# Side-chain replacements in a nanobody against a LytTR family regulator

The target was a LytTR family transcriptional regulator from Cytophagales.

Target sequence: MNPLLPLSNHTSPRTNQVATIRVNDPLYGWRTRSIHELVMIRGAKGYSWLHWRDGSRHIMAYTLKHYELQLPNAAYIRIHQNCLVNRAFVQKVQLTHKGPMLHLSSGEKVAVSRRRWVSVKRALNPNPWTGVVEDHVPSASFAASDLD

Starting nanobody, numbered sequentially along the chain: QVQLQESGGGLVQAGGSLRLSCAASGRTFSLLSMGWFRQAPGKEREFVATIFLEEGVAYYTDSVKGRFTISRDNAKNTVYLQMNSLKPDDTAVYYCAATRDVGGRLRRESRYDYWGQGTQVTVSS

Predicted structure:
């Protein structure tokens, strides 16, 4: 099947069945976007803001939890009660006095909740052992955080 | 309810600038977005720009992109439309509009629950 198809018309495998999201563009109506261009999702009072690689943003009348359940959980990490991030866009982690901060390739900086930091750190660095850095590991995720 | 009051309209030479303001009062906590429409003589009222108040995300009709900037000051419940590089075709009555809901296209007048009285912008050649 085309990986750009809309969310979950498939009853099949648990992971990565989603390749596209339908968005309601406020000017042009319904459009289909690839999840690979989706940088992050921010929740707000029963709505979600989808942030795209090209800088565009779309409001959707779905909760953040709705997207968390629909999107591949290996690729999208809940970093805050109101924020879900595509790990492919995480450049580095900065430890600050107010807690961990992710720097995204979009230029955006987002806080990781204290409660979620352990699980987020594990998700961003699946092999914590030094010297076993796989090709797909986002090495930028932790390089700068070691400078404290 | 919500009341909207525009200000800042006037006469300006082509290439000039104006800044429109729209102050909201009343039960403003329920507003999701505020924006601007305009109506030139003999034409239908058309969408210009809108901004989502909490996130600051803005949308523009194509003819004003790069020339107009919408912004908000949530402490004052006010949105602004900075209009630069004005053209005679921008001459219109500009209306502030606000909505409480997401859904449907924000280009459509029927999506907006509240409207101001309008302010005239005239761009002379």
């Amino acid at each position: 099947m085309n990986p750009l198809l809309p969310l979950s018309n498939h009853t099949s495998p648990r992971t990565n069945q989603v390749a596209t999201i339908r968005v309601n563009d406020p000017l042009y109506g319904w459009r289909t976007r690839s999840i690979h261009e989706l940088v992050m999702i921010r929740g707000a009072k029963g709505y979600s803001w989808l942030h795209w690689r090209d800088g565009s943003r779309h409001i959707m009348a779905y909760t953040l939890k709705h997207y968390e359940l629909q999107l591949p959980n290996a690729a999208y990490i809940r970093i805050h009660q109101n924020c879900l991030v595509n790990r492919a866009f995480v450049q580095k982690v900065q430890l600050t006095h107010k807690g961990p901060m992710l720097h995204l390739s979009s230029g955006e900086k987002v806080a990781v909740s204290r409660r979620r930091w352990v699980s987020v750190k594990r998700a961003l660095n699946p092999n914590p052992w030094t010297g076993v850095v796989e090709d797909h590991v986002p090495s930028a995720s932790f390089a700068a955080s070691d400078l404290d | 309810q919500v009341q909207l009051q525009e200000s800042g309209g006037g006469l300006v030479q082509a290439g000039g600038s104006l800044r429109l303001s729209c102050a909201a009062s009343g039960r403003t906590f329920s507003l999701l977005s505020m924006g601007w429409f305009r109506q030139a003589p003999g034409k239908e009222r058309e969408f210009v720009a809108t901004i989502f108040l909490e996130e600051g995300v803005a949308y523009y009709t194509d003819s004003v992109k790069g020339r107009f900037t919408i912004s908000r000051d949530n402490a004052k419940n006010t949105v602004y439309l900075q209009m630069n590089s004005l053209k005679p075709d921008d001459t219109a009555v500009y209306y502030c509009a606000a909505t409480r809901d997401v859904g449907g296209r924000l280009r459509r007048e029927s999506r907006y629950d509240y409207w101001g009285q309008g302010t005239q912008v005239t761009v002379s050649s």

Every structure and binding effect described here was predicted by computation, and none was measured.

## 1. Y59G + R105N + L106M

The binder's Y59, in CDR2, lay against target P26 and hydrogen-bonded to the backbone of target R57. In CDR3, R105 grazed the target's P26–G29 stretch, while L106 packed on P26 and shared a backbone hydrogen bond with it. Predicted affinity was far lower, and the starting design remained the template. The variant could not be placed reliably on the target. Losing the tyrosine ring was a plausible cause, though no replacement was isolated.

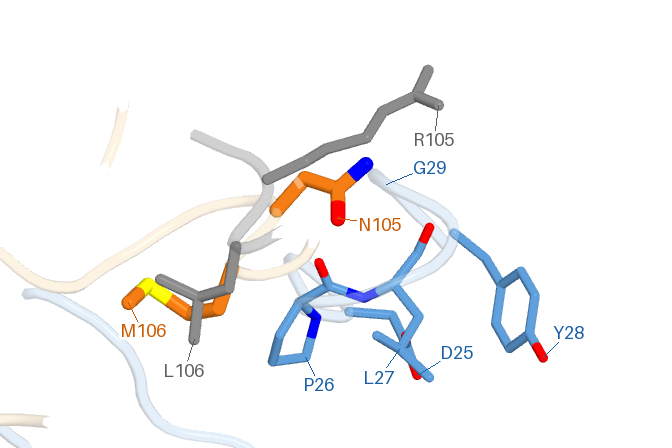
R105N + L106M laid onto the template's pose near target D25–G29, with old side chains gray, new ones orange and target residues blue. Only one of the repeated predictions is pictured each time, with dashes for its possible hydrogen bonds; a bond that most other predictions lack is treated as absent in the text.

## 2. E54S

E54, in CDR2, had no stable contact with the target. Serine left predicted affinity essentially unchanged and was not kept. It hydrogen-bonded to target W49, binder L32 met target Y47, and binder E55 formed a salt bridge with target R57, yet these contacts brought no evident benefit.

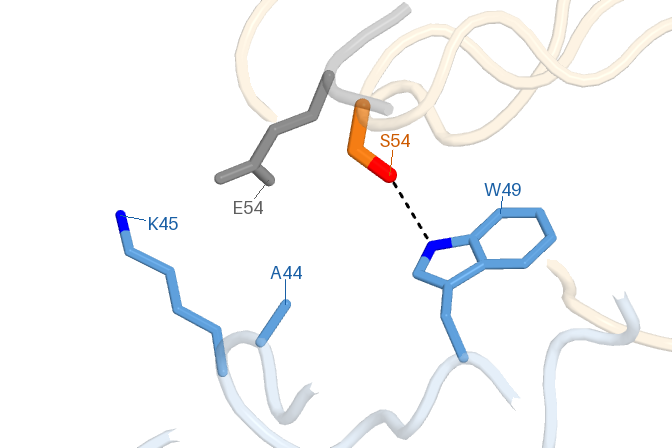
E54S beside target A44, K45 and W49.

## 3. L32M + E54S + D101G

None of the binder's L32 (CDR1), E54 or D101 (CDR3) touched the target consistently. This variant was more likely to bind, by the model, and became the template. M32 packed on target Y47, S54 bonded to target W49, and G101 made no steady contact. The E55 salt bridge appeared again, along with a backbone hydrogen bond between binder R105 and target P26. Since E54S alone had been neutral, the gain probably involved methionine's flexible reach or glycine's effect on the loop.

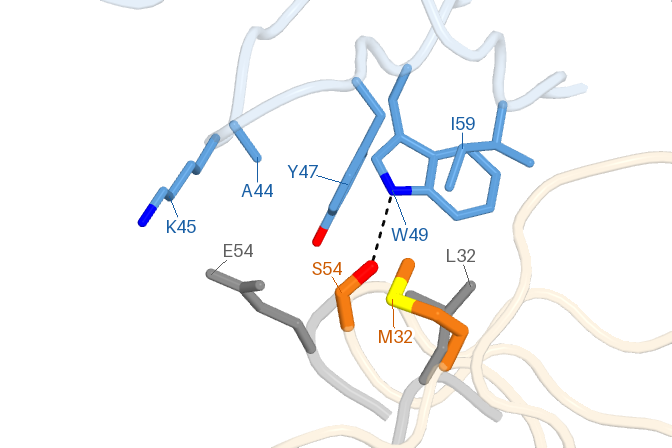
L32M + E54S with target A44, K45, Y47, W49 and I59.

## 4. G103L + R105A

In CDR3, G103 only brushed target N24, and R105 made its backbone bond to target P26. The pair lowered predicted affinity and was discarded. L103 merely skimmed target N24 and A61, A105 lacked the backbone bond, and binder V102 lost its packing on A61. A bulky residue in place of glycine may have shifted the loop.

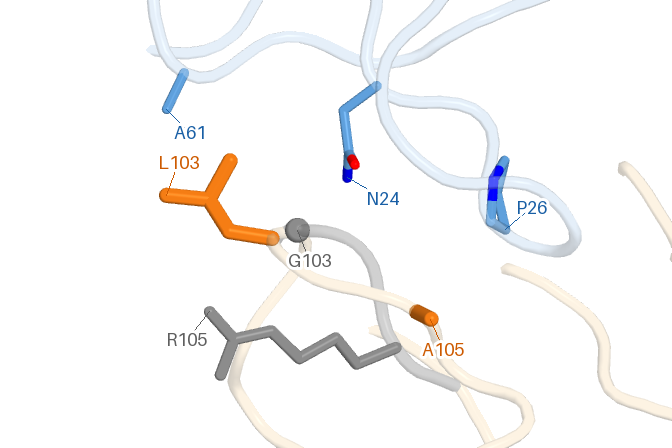
G103L + R105A near target N24, P26 and A61.

## 5. E55M

The CDR2 residue E55 packed on target W49, hydrogen-bonded to target H51 and paired with target R57. With methionine, the design was less likely to bind, by the model, and the template stood. Only the W49 packing survived, suggesting that the carboxylate's polar contacts mattered.

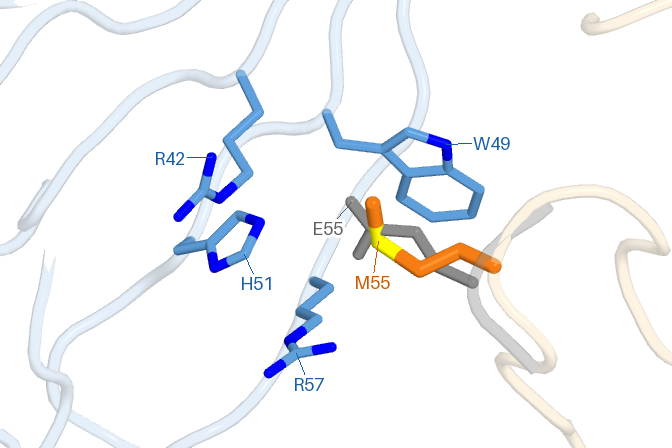
E55M among target R42, W49, H51 and R57.

## 6. V57N

Binder V57, also in CDR2, rested on target W49 and R57. Predicted affinity fell, so valine stayed. Asparagine still touched W49 but no longer packed on R57. A polar amide was probably a poor partner for the indole ring and the arginine's hydrocarbon stem.

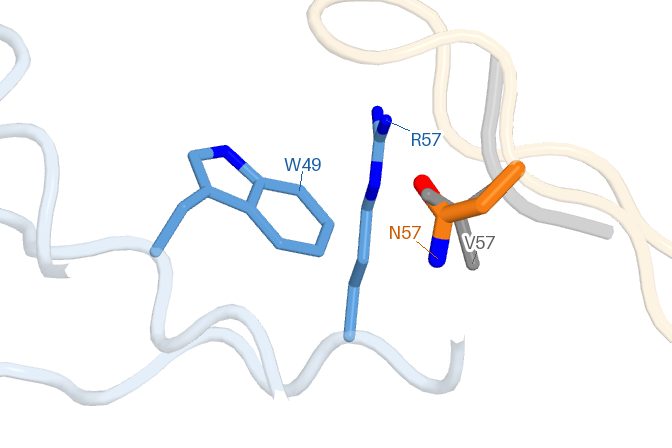
V57N against target W49 and R57.

## 7. Y59W

The template's Y59 covered target P26 and L27 and bonded to the backbone of target R57. Tryptophan made the design far less likely to bind, by the model, and was rejected. No dependable pose emerged. The larger ring, lacking tyrosine's hydroxyl, presumably could not reproduce the same fit and hydrogen bond.

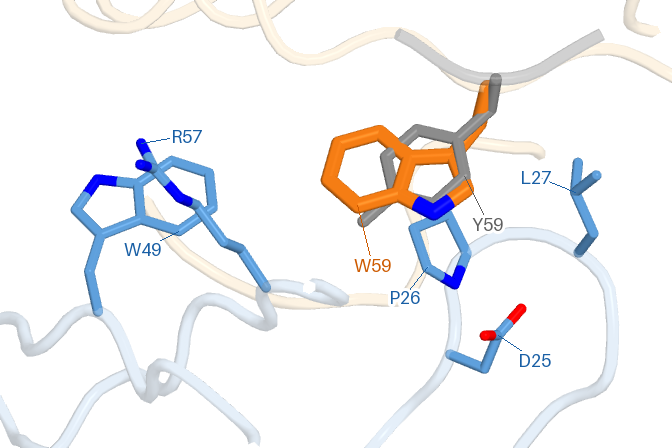
Y59W with target D25, P26, L27, W49 and R57.

## 8. S54L

Binder S54 hydrogen-bonded to target W49. Predicted affinity dropped sharply with leucine, leaving the template unchanged, and the position of the binder became uncertain. Loss of the bond was an unlikely explanation, since glutamate had managed without it. This site may instead have disfavored a hydrophobic side chain.

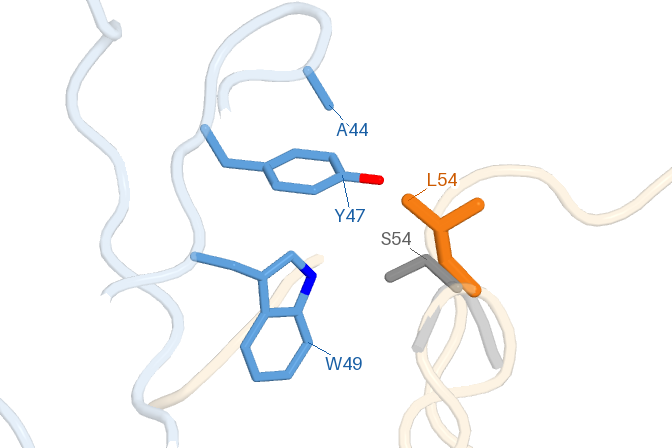
S54L laid onto the template's pose near target A44, Y47 and W49.

## 9. V102A + R107K

In CDR3, V102 sat against target Y47, I59 and A61, and R107 lay on target L27. The variant had lower predicted affinity and was set aside. K107 kept the L27 contact, whereas A102 reached only Y47 and I59. Underfilling this hydrophobic patch was a reasonable explanation, although lysine could have contributed.

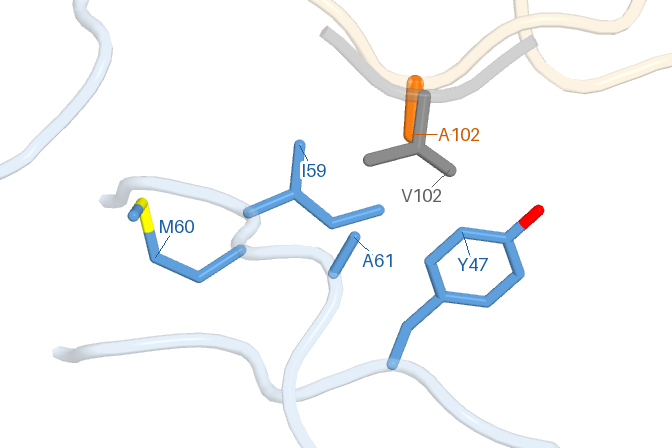
V102A facing target Y47, I59, M60 and A61.

## 10. L106F + R107P

Binder L106 held target P26 through packing and a backbone bond, and its neighbor R107 touched target L27. By the model, the variant was less likely to bind, and neither replacement was retained. F106 preserved both interactions and P107 packed on P26 and L27, but the binder lost the hydrogen bonds of S54 and R105 and the salt bridge of E55. A bulkier, stiffer loop may have altered how the whole binder sat.

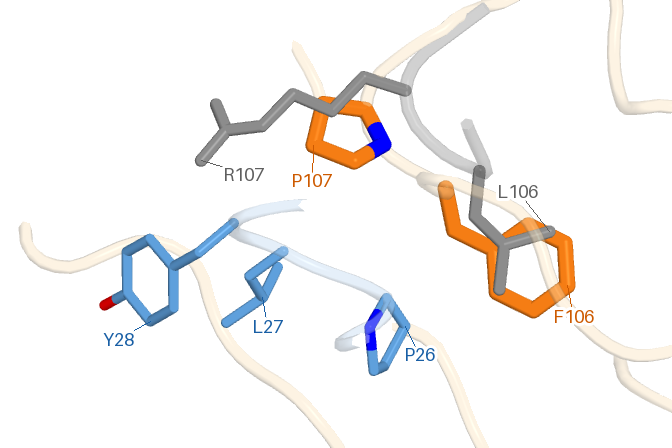
L106F + R107P alongside target P26, L27 and Y28.

## 11. V57L

Binder V57 packed against target W49 and R57. Leucine gave far lower predicted affinity, and valine was again retained. The modelled complex had no trustworthy arrangement. Leucine is hydrophobic too, but branches farther from the backbone, so shape probably mattered as well as polarity.

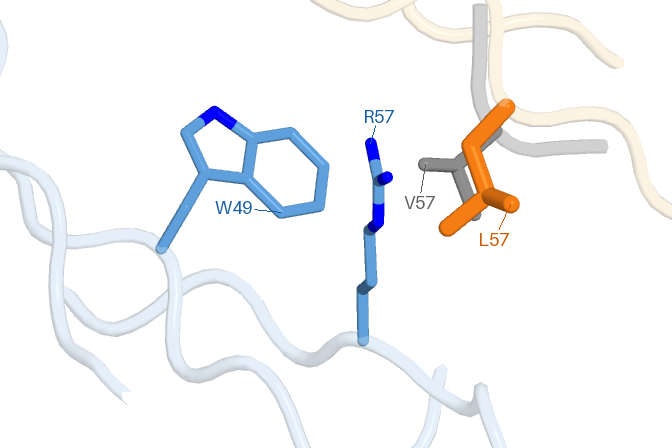
V57L beside target W49 and R57.

## 12. M32L + V102N + R107Q

On the target, binder M32 contacted Y47, V102 contacted Y47, I59 and A61, and R107 contacted L27. Predicted affinity was lower and the template was kept. L32 packed on target Y47 and I59, Q107 packed on target L27 and bonded to its backbone, and binder L106 also reached L27. However, N102 retained only I59, and binder R105 lost its backbone bond. A polar residue on the hydrophobic patch may have outweighed the additions.

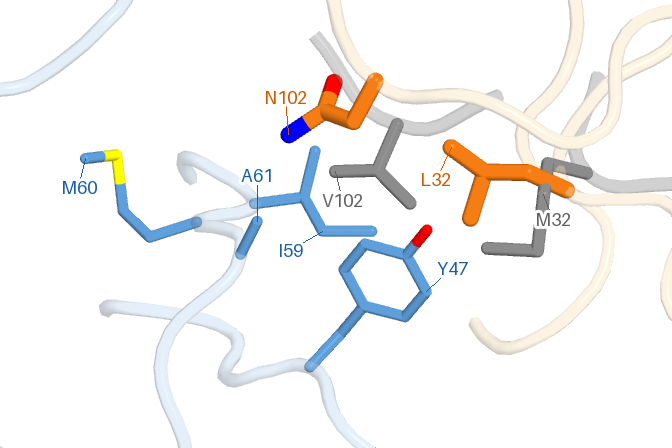
M32L + V102N near target Y47, I59, M60 and A61.

## 13. V57I + R105N

Binder V57 lay on target W49 and R57, while R105 shared a backbone bond with target P26. Predicted affinity rose, and this variant became the template. I57 kept both packing partners, but N105 only grazed P26. Binder E55 lost its salt bridge and gained hydrogen bonds to target Y47 and W49, S54 lost its bond to W49, and L106 gained packing on target L27. Isoleucine adds a carbon while keeping valine's β-branch, which could explain why it fared differently from leucine, though its effect was not separated from that of R105N.

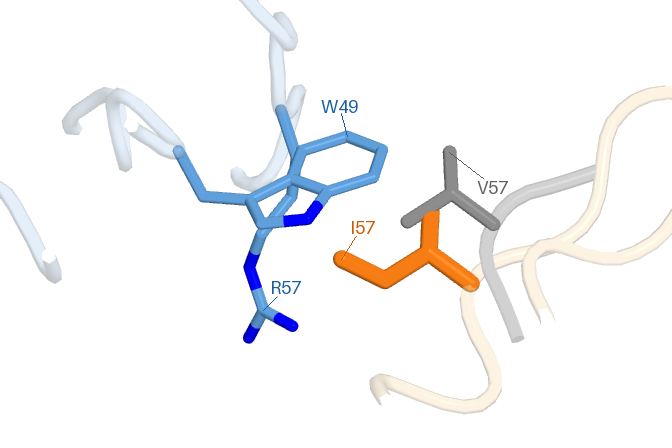
V57I with target W49 and R57.

## 14. S54R

By this stage, binder S54 made only glancing contact with target Y47. Arginine made the design more likely to bind, by the model, and was carried into the template. It too scarcely touched Y47, so the contacts did not explain the gain. Its acceptance suggested that leucine's difficulty had been one of hydrophobicity or shape more than size.

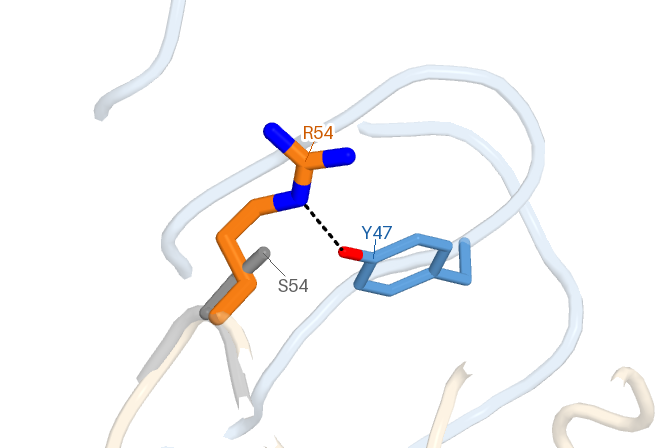
S54R next to target Y47.

## 15. E55F

Binder E55 now hydrogen-bonded to target Y47 and W49 and packed on W49. Predicted affinity was much lower with phenylalanine, which was not adopted. The ring packed on target A44, W49 and I59, and the backbone of binder G104 bonded to target N24. Both hydrogen bonds of E55 vanished, however, as did the contacts of binder Y59, D62 and L106 with target W49, Y28 and L27, respectively. As with methionine, nonpolar packing apparently could not substitute for the carboxylate.

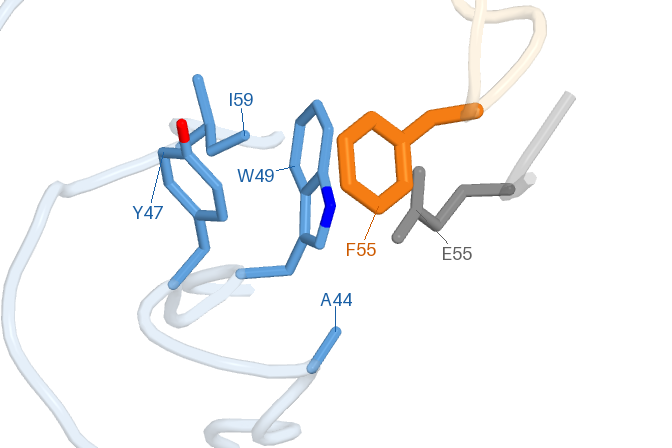
E55F among target A44, Y47, W49 and I59.

## 16. E55D + V102L

Binder E55 bridged target Y47 and W49, and V102 spanned target Y47, I59 and A61. This variant was less likely to bind, by the model, and the template stood. D55 kept its packing and bond with W49 but missed Y47, while L102 lost I59. Either aspartate's shorter reach or leucine's different shape could have been responsible.

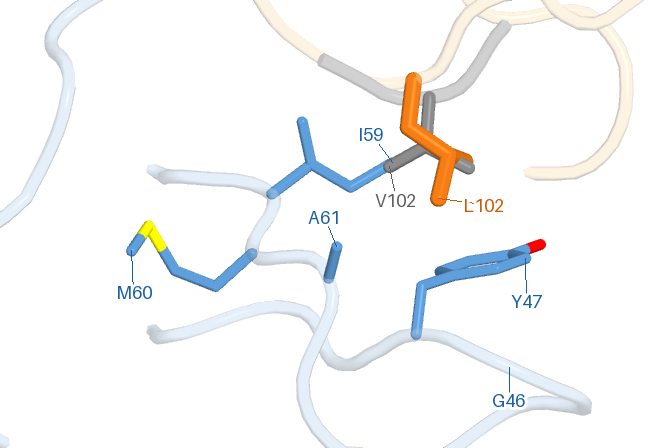
V102L near target G46, Y47, I59, M60 and A61.

## The final design and the target's preferences

The best design was variant 14, which differed from the start by L32M + E54R + V57I + D101G + R105N. Its predicted affinity was far higher than that of the starting nanobody, and its interface was modelled with moderate confidence.

Final sequence: QVQLQESGGGLVQAGGSLRLSCAASGRTFSLMSMGWFRQAPGKEREFVATIFLREGIAYYTDSVKGRFTISRDNAKNTVYLQMNSLKPDDTAVYYCAATRGVGGNLRRESRYDYWGQGTQVTVSS

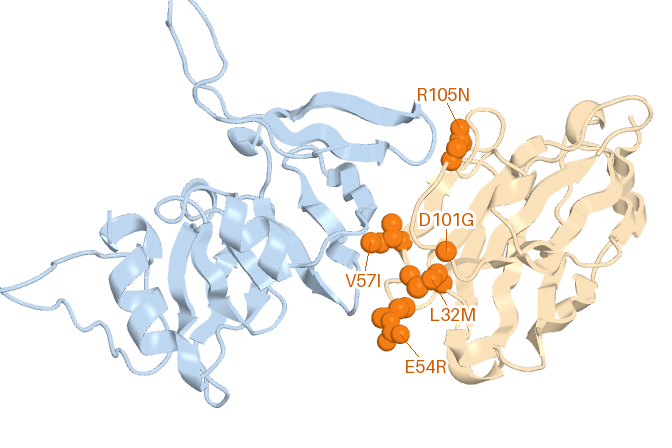
The final complex, with the target pale blue, the binder pale orange and side chains that differ from the start as orange spheres.

On the target's strands, the predictions favored hydrophobic side chains of particular shapes. Binder F52 covered target W49 and I59, and M32 met target Y47. A β-branched residue suited binder position 57, against target W49 and R57. Valine appeared to suit position 102, against target Y47, I59 and A61, although its alternatives were tested only in combination. Within this packing, glutamate was preferred at binder position 55, where it could hydrogen-bond to Y47 and W49.

Around target P26–Y28, the favored design combined packing with hydrogen bonds. Binder Y59 linked P26 to target W49 and the backbone of target R57. Binder L106 and R107 packed against the P26–L27 segment and bonded to its backbone, while framework F47 touched L27 and framework D62 bonded to Y28. At the peripheral binder position 54, arginine was favored.

The predictions argued against leucine at binder position 54, nonpolar residues at 55, asparagine or leucine at 57, and tryptophan at 59. Less directly, they discouraged removing the ring at 59 or adding bulk or rigidity to CDR3.